The target is an archaeal HEPN domain-containing protein.

Target sequence: MNEYLLEAREELKRLEHIIYVSLKYSRTVDILINALNRLVSVFDLIIEAFLEQAKEQSRLDALPKSPALRATRVMELYPDDAELQKYMTFYGFLKMVLKLPQLKREEYRRHVTLIVELDHCTAEIDIDNLVNCERFAKDFFTYAWKTIVGLPEED

Starting binder, a nanobody numbered sequentially along its chain: QVQLVESGGGLVQAGGSLRLSCAASGYISDLSAMGWFRQAPGKEREGVAAMGLDNGIALYADSVKGRFTISRDKGKNTVYLQMDSLKPEDTATYYCAASRGGIHFDDFDHWGQGTQVTVSS

Structure prediction before any mutation:
């Protein structure tokens, strides 16, 4: 069994707790950032799951040492996979916004917003965005499970 | 094979508001983002706002931040640009755009025909 997929499933449960429990009691930008970091962790683990499968298939000798190199290698191993491209593009965006200057808007309210300053533009992330991001991460997990483990006929 | 159809352009007084809409059709299942660009006479086309279709994360050019809002219709591939506090320098042809890559303005590679927005002083 691919241990990285099992860990990714547990990280998804922790992400769900942040979104549906922690944000219910405290609507702060720090908690939005915590959820985004958990999202990155989910993606990191799924990427490692793909690479572990490739290593078991002798398509890869060793795991790359950094998360960025691991994401690049996954795309090289699956060059025609448009769905995987979408997940990796989103992963890259997540990593970027977490490293850039951040501002906050409307803390403690329903519309709490993380504002991230990009070059010549800004990104806005709120609770509704995080709910959608969680759904997208679950879709990626399901895609990875199907690809690595195989289609469960009853799951 | 994606088709983007803009509407809502027109003439408006400075300080006024206007709402643009864009409907996407055709091969839309692999679109990752939709957004708005503009081009004034004698200037290069520039990004205005973008939204991730899967996540709803919005991106705004600094020149329109706080004045423009991008949104989408949840059941359809339609995005809107609410433009408030309009200035004469907002006068441009506004293009709907789509991306199969990312949300960054450099990732957009599909364009609509454009709709004219004119802000009189």

Nothing here is measured in the laboratory: every structure and every outcome is a computed prediction.

## Mutant 1: G102S+F105L

G102S+F105L, in the binder's CDR3, appears strongly detrimental to predicted binding. Position 102 only grazes target T89, whether as glycine or serine. Binder F105 rests against C121 on a target strand, whereas leucine finds no stable partner. The lost aromatic contact is a plausible cause, but serine also restricts the loop's backbone, and binder R72 now lies near the like charge of target R135. Neither replacement can be blamed alone, and the starting design is retained.

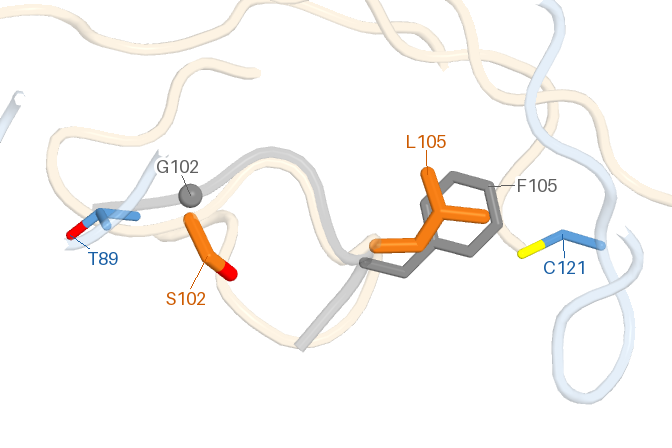
G102S+F105L beside target T89 and C121, with old side chains in gray, new ones in orange and target residues in blue. Here and below, any dashes link polar atoms that lie close in one sampled model; the description keeps to bonds found in a majority of the models.

## Mutant 2: I57L

With I57L, predicted affinity for the target will probably fall sharply. Binder I57, in CDR2, sits among target F93, I125, N129 and C133, where two helices and a strand meet. The leucine mutant cannot be placed reliably on the target. As the two side chains are isomers, the site seems to select for shape as well as hydrophobicity.

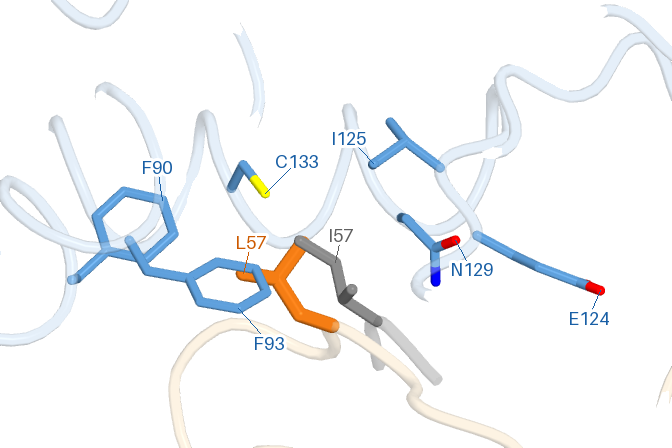
I57L among target F90, F93, E124, I125, N129 and C133.

## Mutant 3: A58I

In prediction, the A58I mutant looks like a worse binder than the best design so far, still the starting sequence. This CDR2 position hydrogen-bonds to target E124 from backbone to backbone, before and after the replacement. Neighboring binder I57 loses its contact with target N129, so isoleucine may displace the adjacent residue slightly.

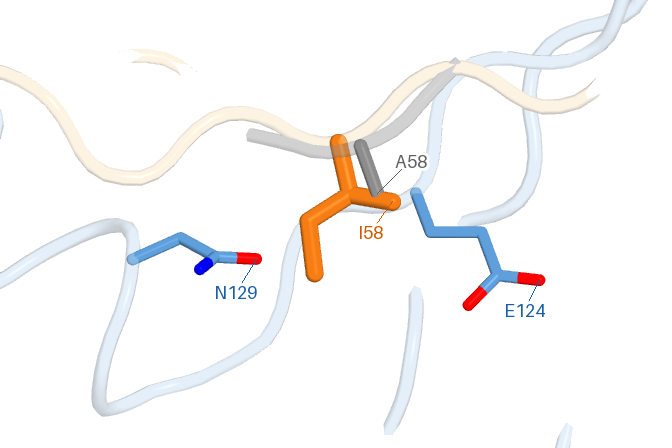
A58I with target E124 and N129.

## Mutant 4: I103Y

I103Y likely makes the nanobody a tighter binder in the model. In CDR3, I103 touches only target F93, while tyrosine spreads across T89, F90 and F93 on the same helix. A broad aromatic ring suits a surface bearing two phenylalanines. This apparently outweighs the loss of a backbone hydrogen bond from binder G56 to target N129 and of a contact from binder L59 to target L118. I103Y is carried forward.

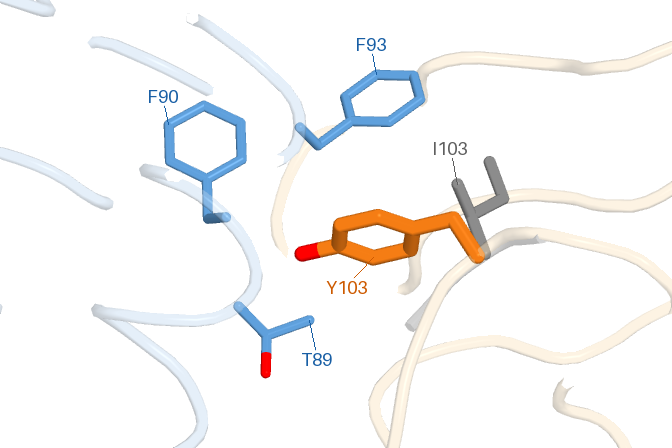
I103Y against target T89, F90 and F93.

## Mutant 5: D30S

D30S appears inconsequential for predicted binding. This CDR1 position only brushes target K86 with either side chain, which suggests that its charge contributes little. A new backbone hydrogen bond from binder G101 to target T89 brings no evident advantage, and D30 stays.

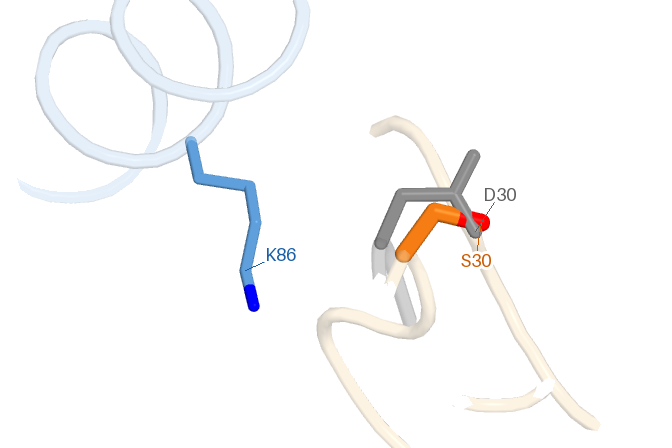
D30S near target K86.

## Mutant 6: L59N

In the event of L59N, affinity is expected to drop steeply. Binder L59, in CDR2, lies against target F93 and A123, and the asparagine mutant yields no dependable binding arrangement. Asparagine is close to leucine in size, so the probable difficulty is burying a polar amide against nonpolar groups.

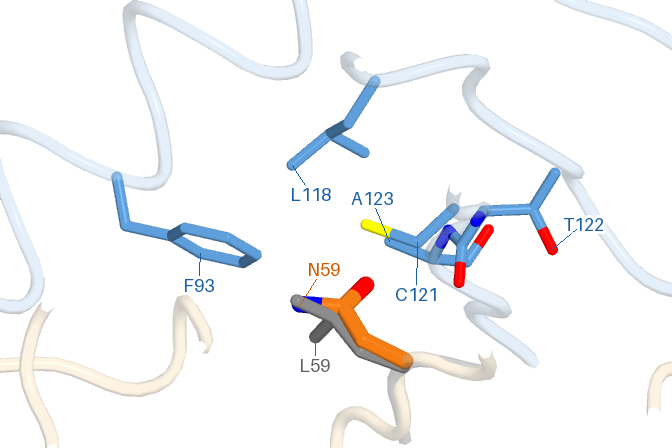
L59N, laid onto the earlier design's pose, with target F93, L118, C121, T122 and A123.

## Mutant 7: D54K

The modelled D54K mutant looks like a far worse binder than the best design so far. Binder D54, in CDR2, forms a salt bridge with target K86 and leans on F136. Lysine gives up both and brings a positive charge close to K86. Repulsion in place of attraction is the natural explanation, and the return of the hydrogen bond from binder G56 to target N129 does not compensate.

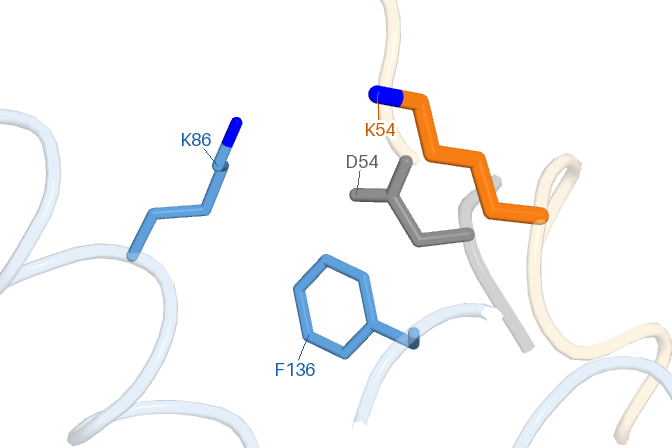
D54K with target K86 and F136.

## Mutant 8: D30H+I57V

D30H+I57V is predicted to make the nanobody a much looser binder. H30 loses the aspartate's marginal contact with target K86. V57, one carbon smaller than isoleucine, keeps target F93 and I125 but no longer reaches N129 or C133. Since position 30 tolerates serine, an underfilled site at 57 is the likelier cause, although the pair does not isolate it.

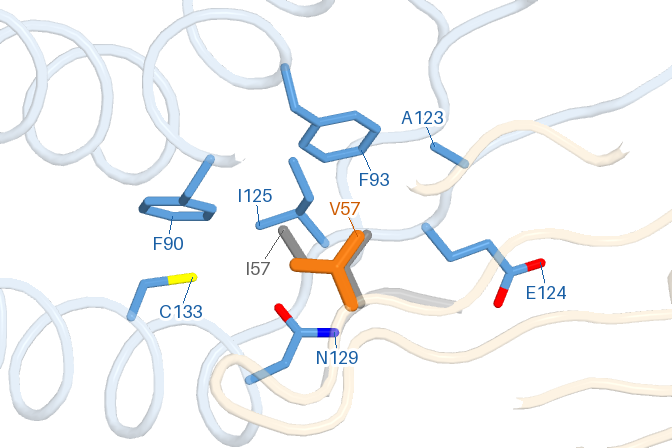
I57V among target F90, F93, A123, E124, I125, N129 and C133.

## Mutant 9: L59V

L59V appears to leave predicted binding unchanged. Valine keeps target A123 and exchanges F93 for L118 and C121, while binder G101 gains a backbone hydrogen bond to target T89. Set beside L59N, this suggests that the patch needs a nonpolar side chain but allows some variation in its shape. Leucine is retained.

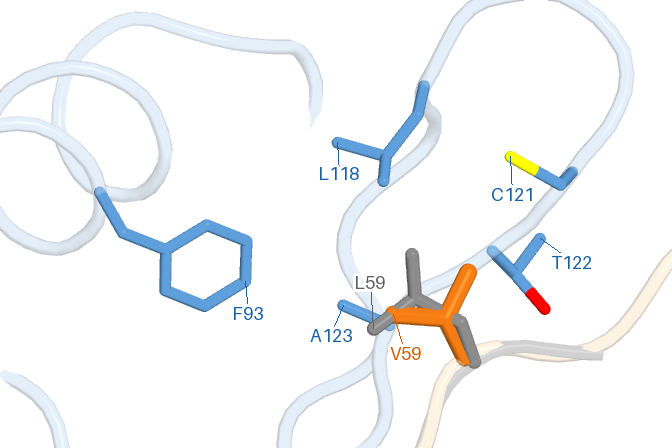
L59V with target F93, L118, C121, T122 and A123.

## Mutant 10: I57L+Y103H

With I57L+Y103H, computed affinity will probably decrease greatly. The mutant has no reliable placement, so nothing can be said of what replaces the contacts of binder I57 or those of Y103 with target T89, F90 and F93. I57L has a similar effect alone, which leaves the merit of histidine at 103 unknown.

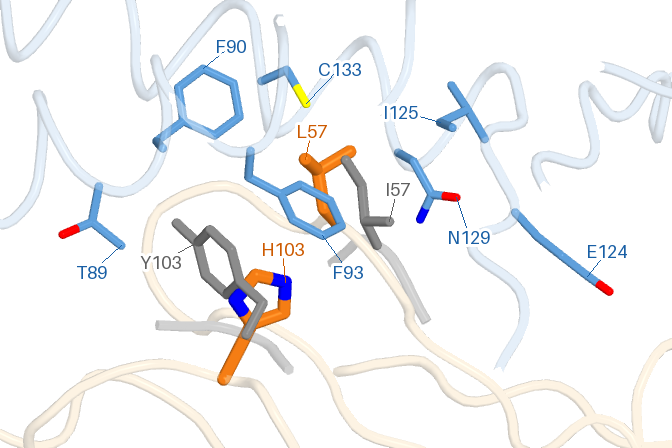
I57L+Y103H with target T89, F90, F93, E124, I125, N129 and C133.

## Mutant 11: H104L

In prediction, H104L looks like a better binder than the best design so far. Histidine at this CDR3 position touches target M96. Leucine keeps that contact and adds F93, and binder G56 regains its backbone hydrogen bond to target N129. An aliphatic side chain plausibly matches methionine and phenylalanine better than a polar imidazole does. H104L joins I103Y.

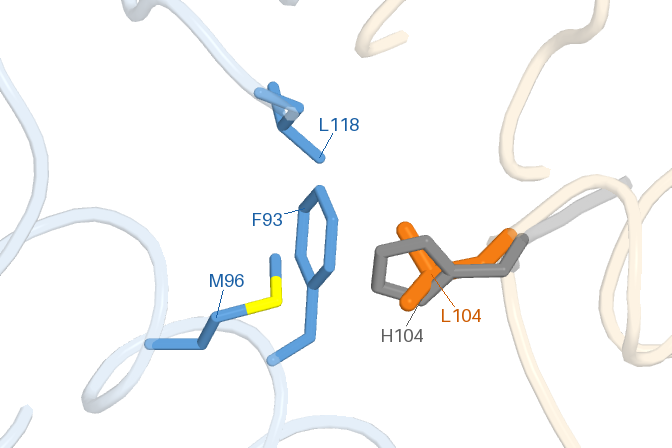
H104L with target F93, M96 and L118.

## Mutant 12: A58K

A58K likely leaves modelled binding neither tighter nor looser. The backbone hydrogen bond to target E124 persists, but lysine forms no salt bridge with that glutamate, and binder L59 slips off target F93. Position 58 seems to act mainly through its backbone, and alanine stays.

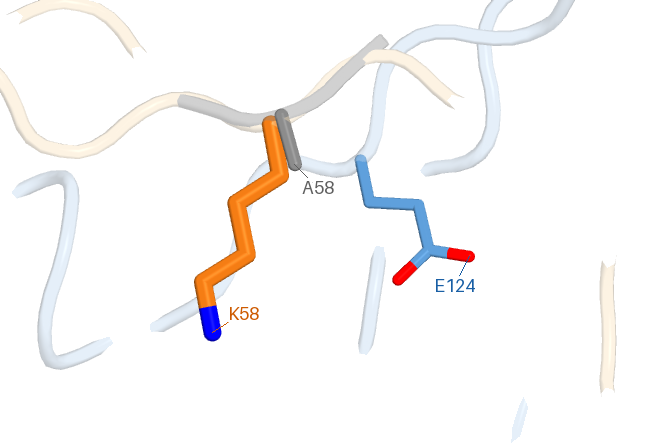
A58K beside target E124.

## Mutant 13: L59W

L59W appears detrimental to predicted binding. Tryptophan touches target F93 and A123, just as leucine does, so its bulk gains no new partner, and binder L104 loses contact with F93. The indole may crowd a patch that leucine or valine occupies comfortably. The replacement is discarded.

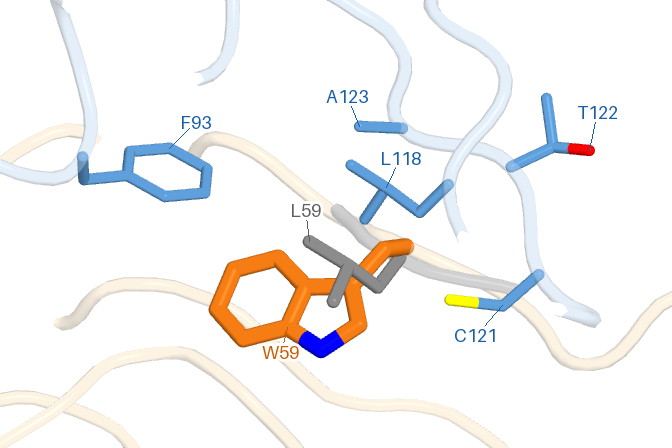
L59W with target F93, L118, C121, T122 and A123.

## Mutant 14: G52L+N55Q

In the event of G52L+N55Q, both in CDR2, affinity is expected to increase. G52 has no lasting contact, whereas leucine reaches target F90 and F93. Q55 preserves the asparagine's contact with F90 and backbone hydrogen bond to N129, and adds a contact with C133 and a backbone hydrogen bond to N132. Binder Y103 also gains a hydrogen bond to the backbone of target F90, though L104 leaves F93.

Fuller coverage of the two helices probably underlies the gain, but the credit cannot be divided between the replacements. Both are carried forward.

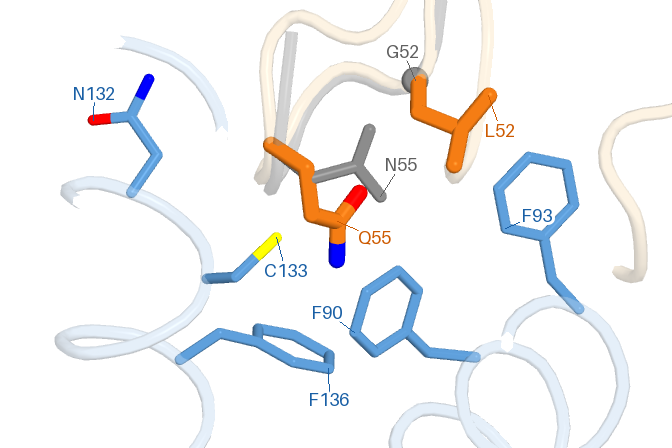
G52L+N55Q with target F90, F93, N132, C133 and F136.

## Mutant 15: Y103R

The modelled Y103R mutant looks like a worse binder than the best design so far. Arginine makes no persistent contact, giving up the tyrosine's packing against target T89, F90 and F93 and its hydrogen bond to F90. A flexible, charged chain seems a poor match for this aromatic surface. Gains elsewhere, including a salt bridge from binder D54 to target K86 that the best design so far lacks, do not make up the difference. Y103 stays.

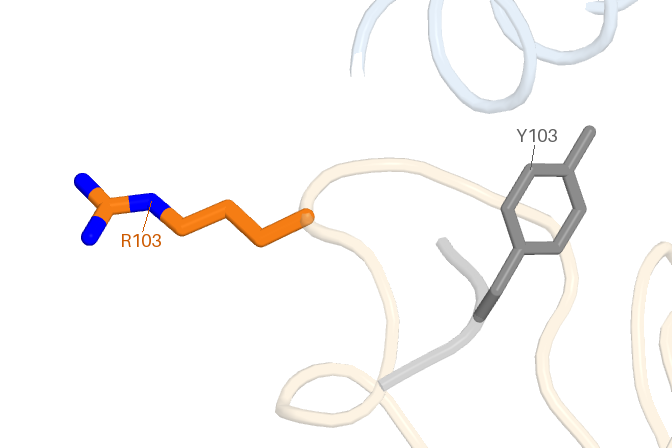
Y103R, with the old binder laid onto the new pose and no target residue close enough to be drawn.

## Mutant 16: G102N+L104V

G102N+L104V likely loosens binding in the model. N102 settles against target T89, which glycine only skims, but V104 merely grazes M96 and L118, where leucine rests firmly on M96. Binder L59 and K65 lose target F93 and T122, respectively, while binder S29 and D54 gain polar contacts with target K86. Valine may be too short, or the loop may need glycine's flexibility. The pair cannot distinguish these explanations and is not kept.

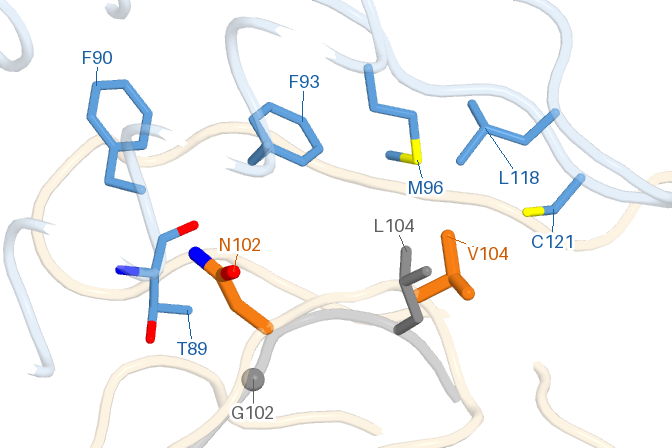
G102N+L104V with target T89, F90, F93, M96, L118 and C121.

## Mutant 17: A58V

A58V appears to make no appreciable difference to predicted binding. Valine keeps the backbone hydrogen bond to target E124 and adds packing against it, while binder L59 loses target F93 and Y103 loses its hydrogen bond to F90. The contacts do not clearly explain why valine and lysine are tolerated when isoleucine, tried in the starting design, is not. Alanine is retained.

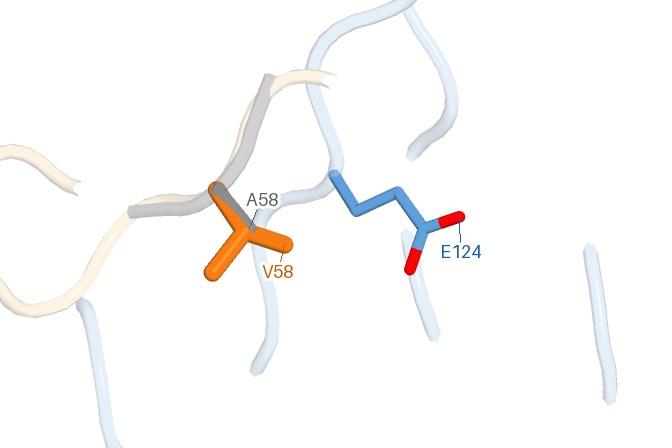
A58V beside target E124.

## The final design and the target's preferences

The best design overall is mutant 14, which carries G52L+N55Q+I103Y+H104L. Its interface is modelled with confidence, and it is predicted to bind far better than the starting nanobody.

Final sequence: QVQLVESGGGLVQAGGSLRLSCAASGYISDLSAMGWFRQAPGKEREGVAAMLLDQGIALYADSVKGRFTISRDKGKNTVYLQMDSLKPEDTATYYCAASRGGYLFDDFDHWGQGTQVTVSS

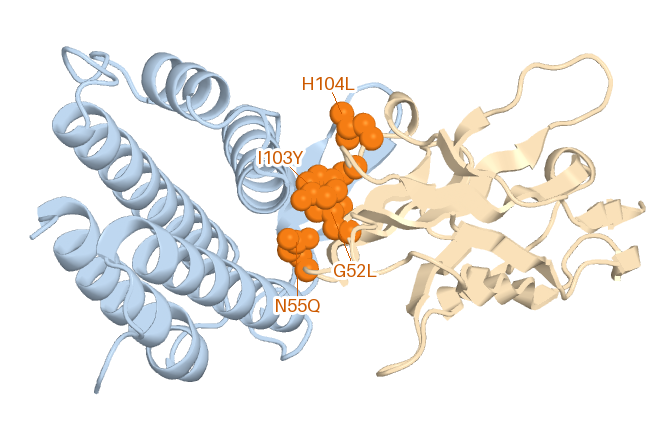
The final complex, with the target in pale blue, the binder in pale orange and the side chains that differ from the start as orange spheres.

The predictions favor a binder that covers the hydrophobic surface around target F90, F93 and M96. They prefer tyrosine at binder position 103 and leucine at 104, along with the pair L52 and Q55, which extends coverage to target N132 and C133. Position 57 does best with isoleucine, seated between target F93, I125 and N129, and position 59 with a modest aliphatic side chain, leucine or valine. Aspartate suits position 54, near target K86 and F136, although its salt bridge is absent from the final model. G102 and F105, the latter against target C121, are best retained, though neither is varied alone.

Alongside this packing, binder A58, Y60 and D62 form backbone hydrogen bonds with target E124, T122 and H120, pairing with a target strand and its adjoining loop. None of the larger side chains tried at 58 improves on alanine. The predictions argue against a positive charge at 54, leucine and probably valine at 57, isoleucine at 58, a polar amide or a bulky indole at 59, and arginine at 103.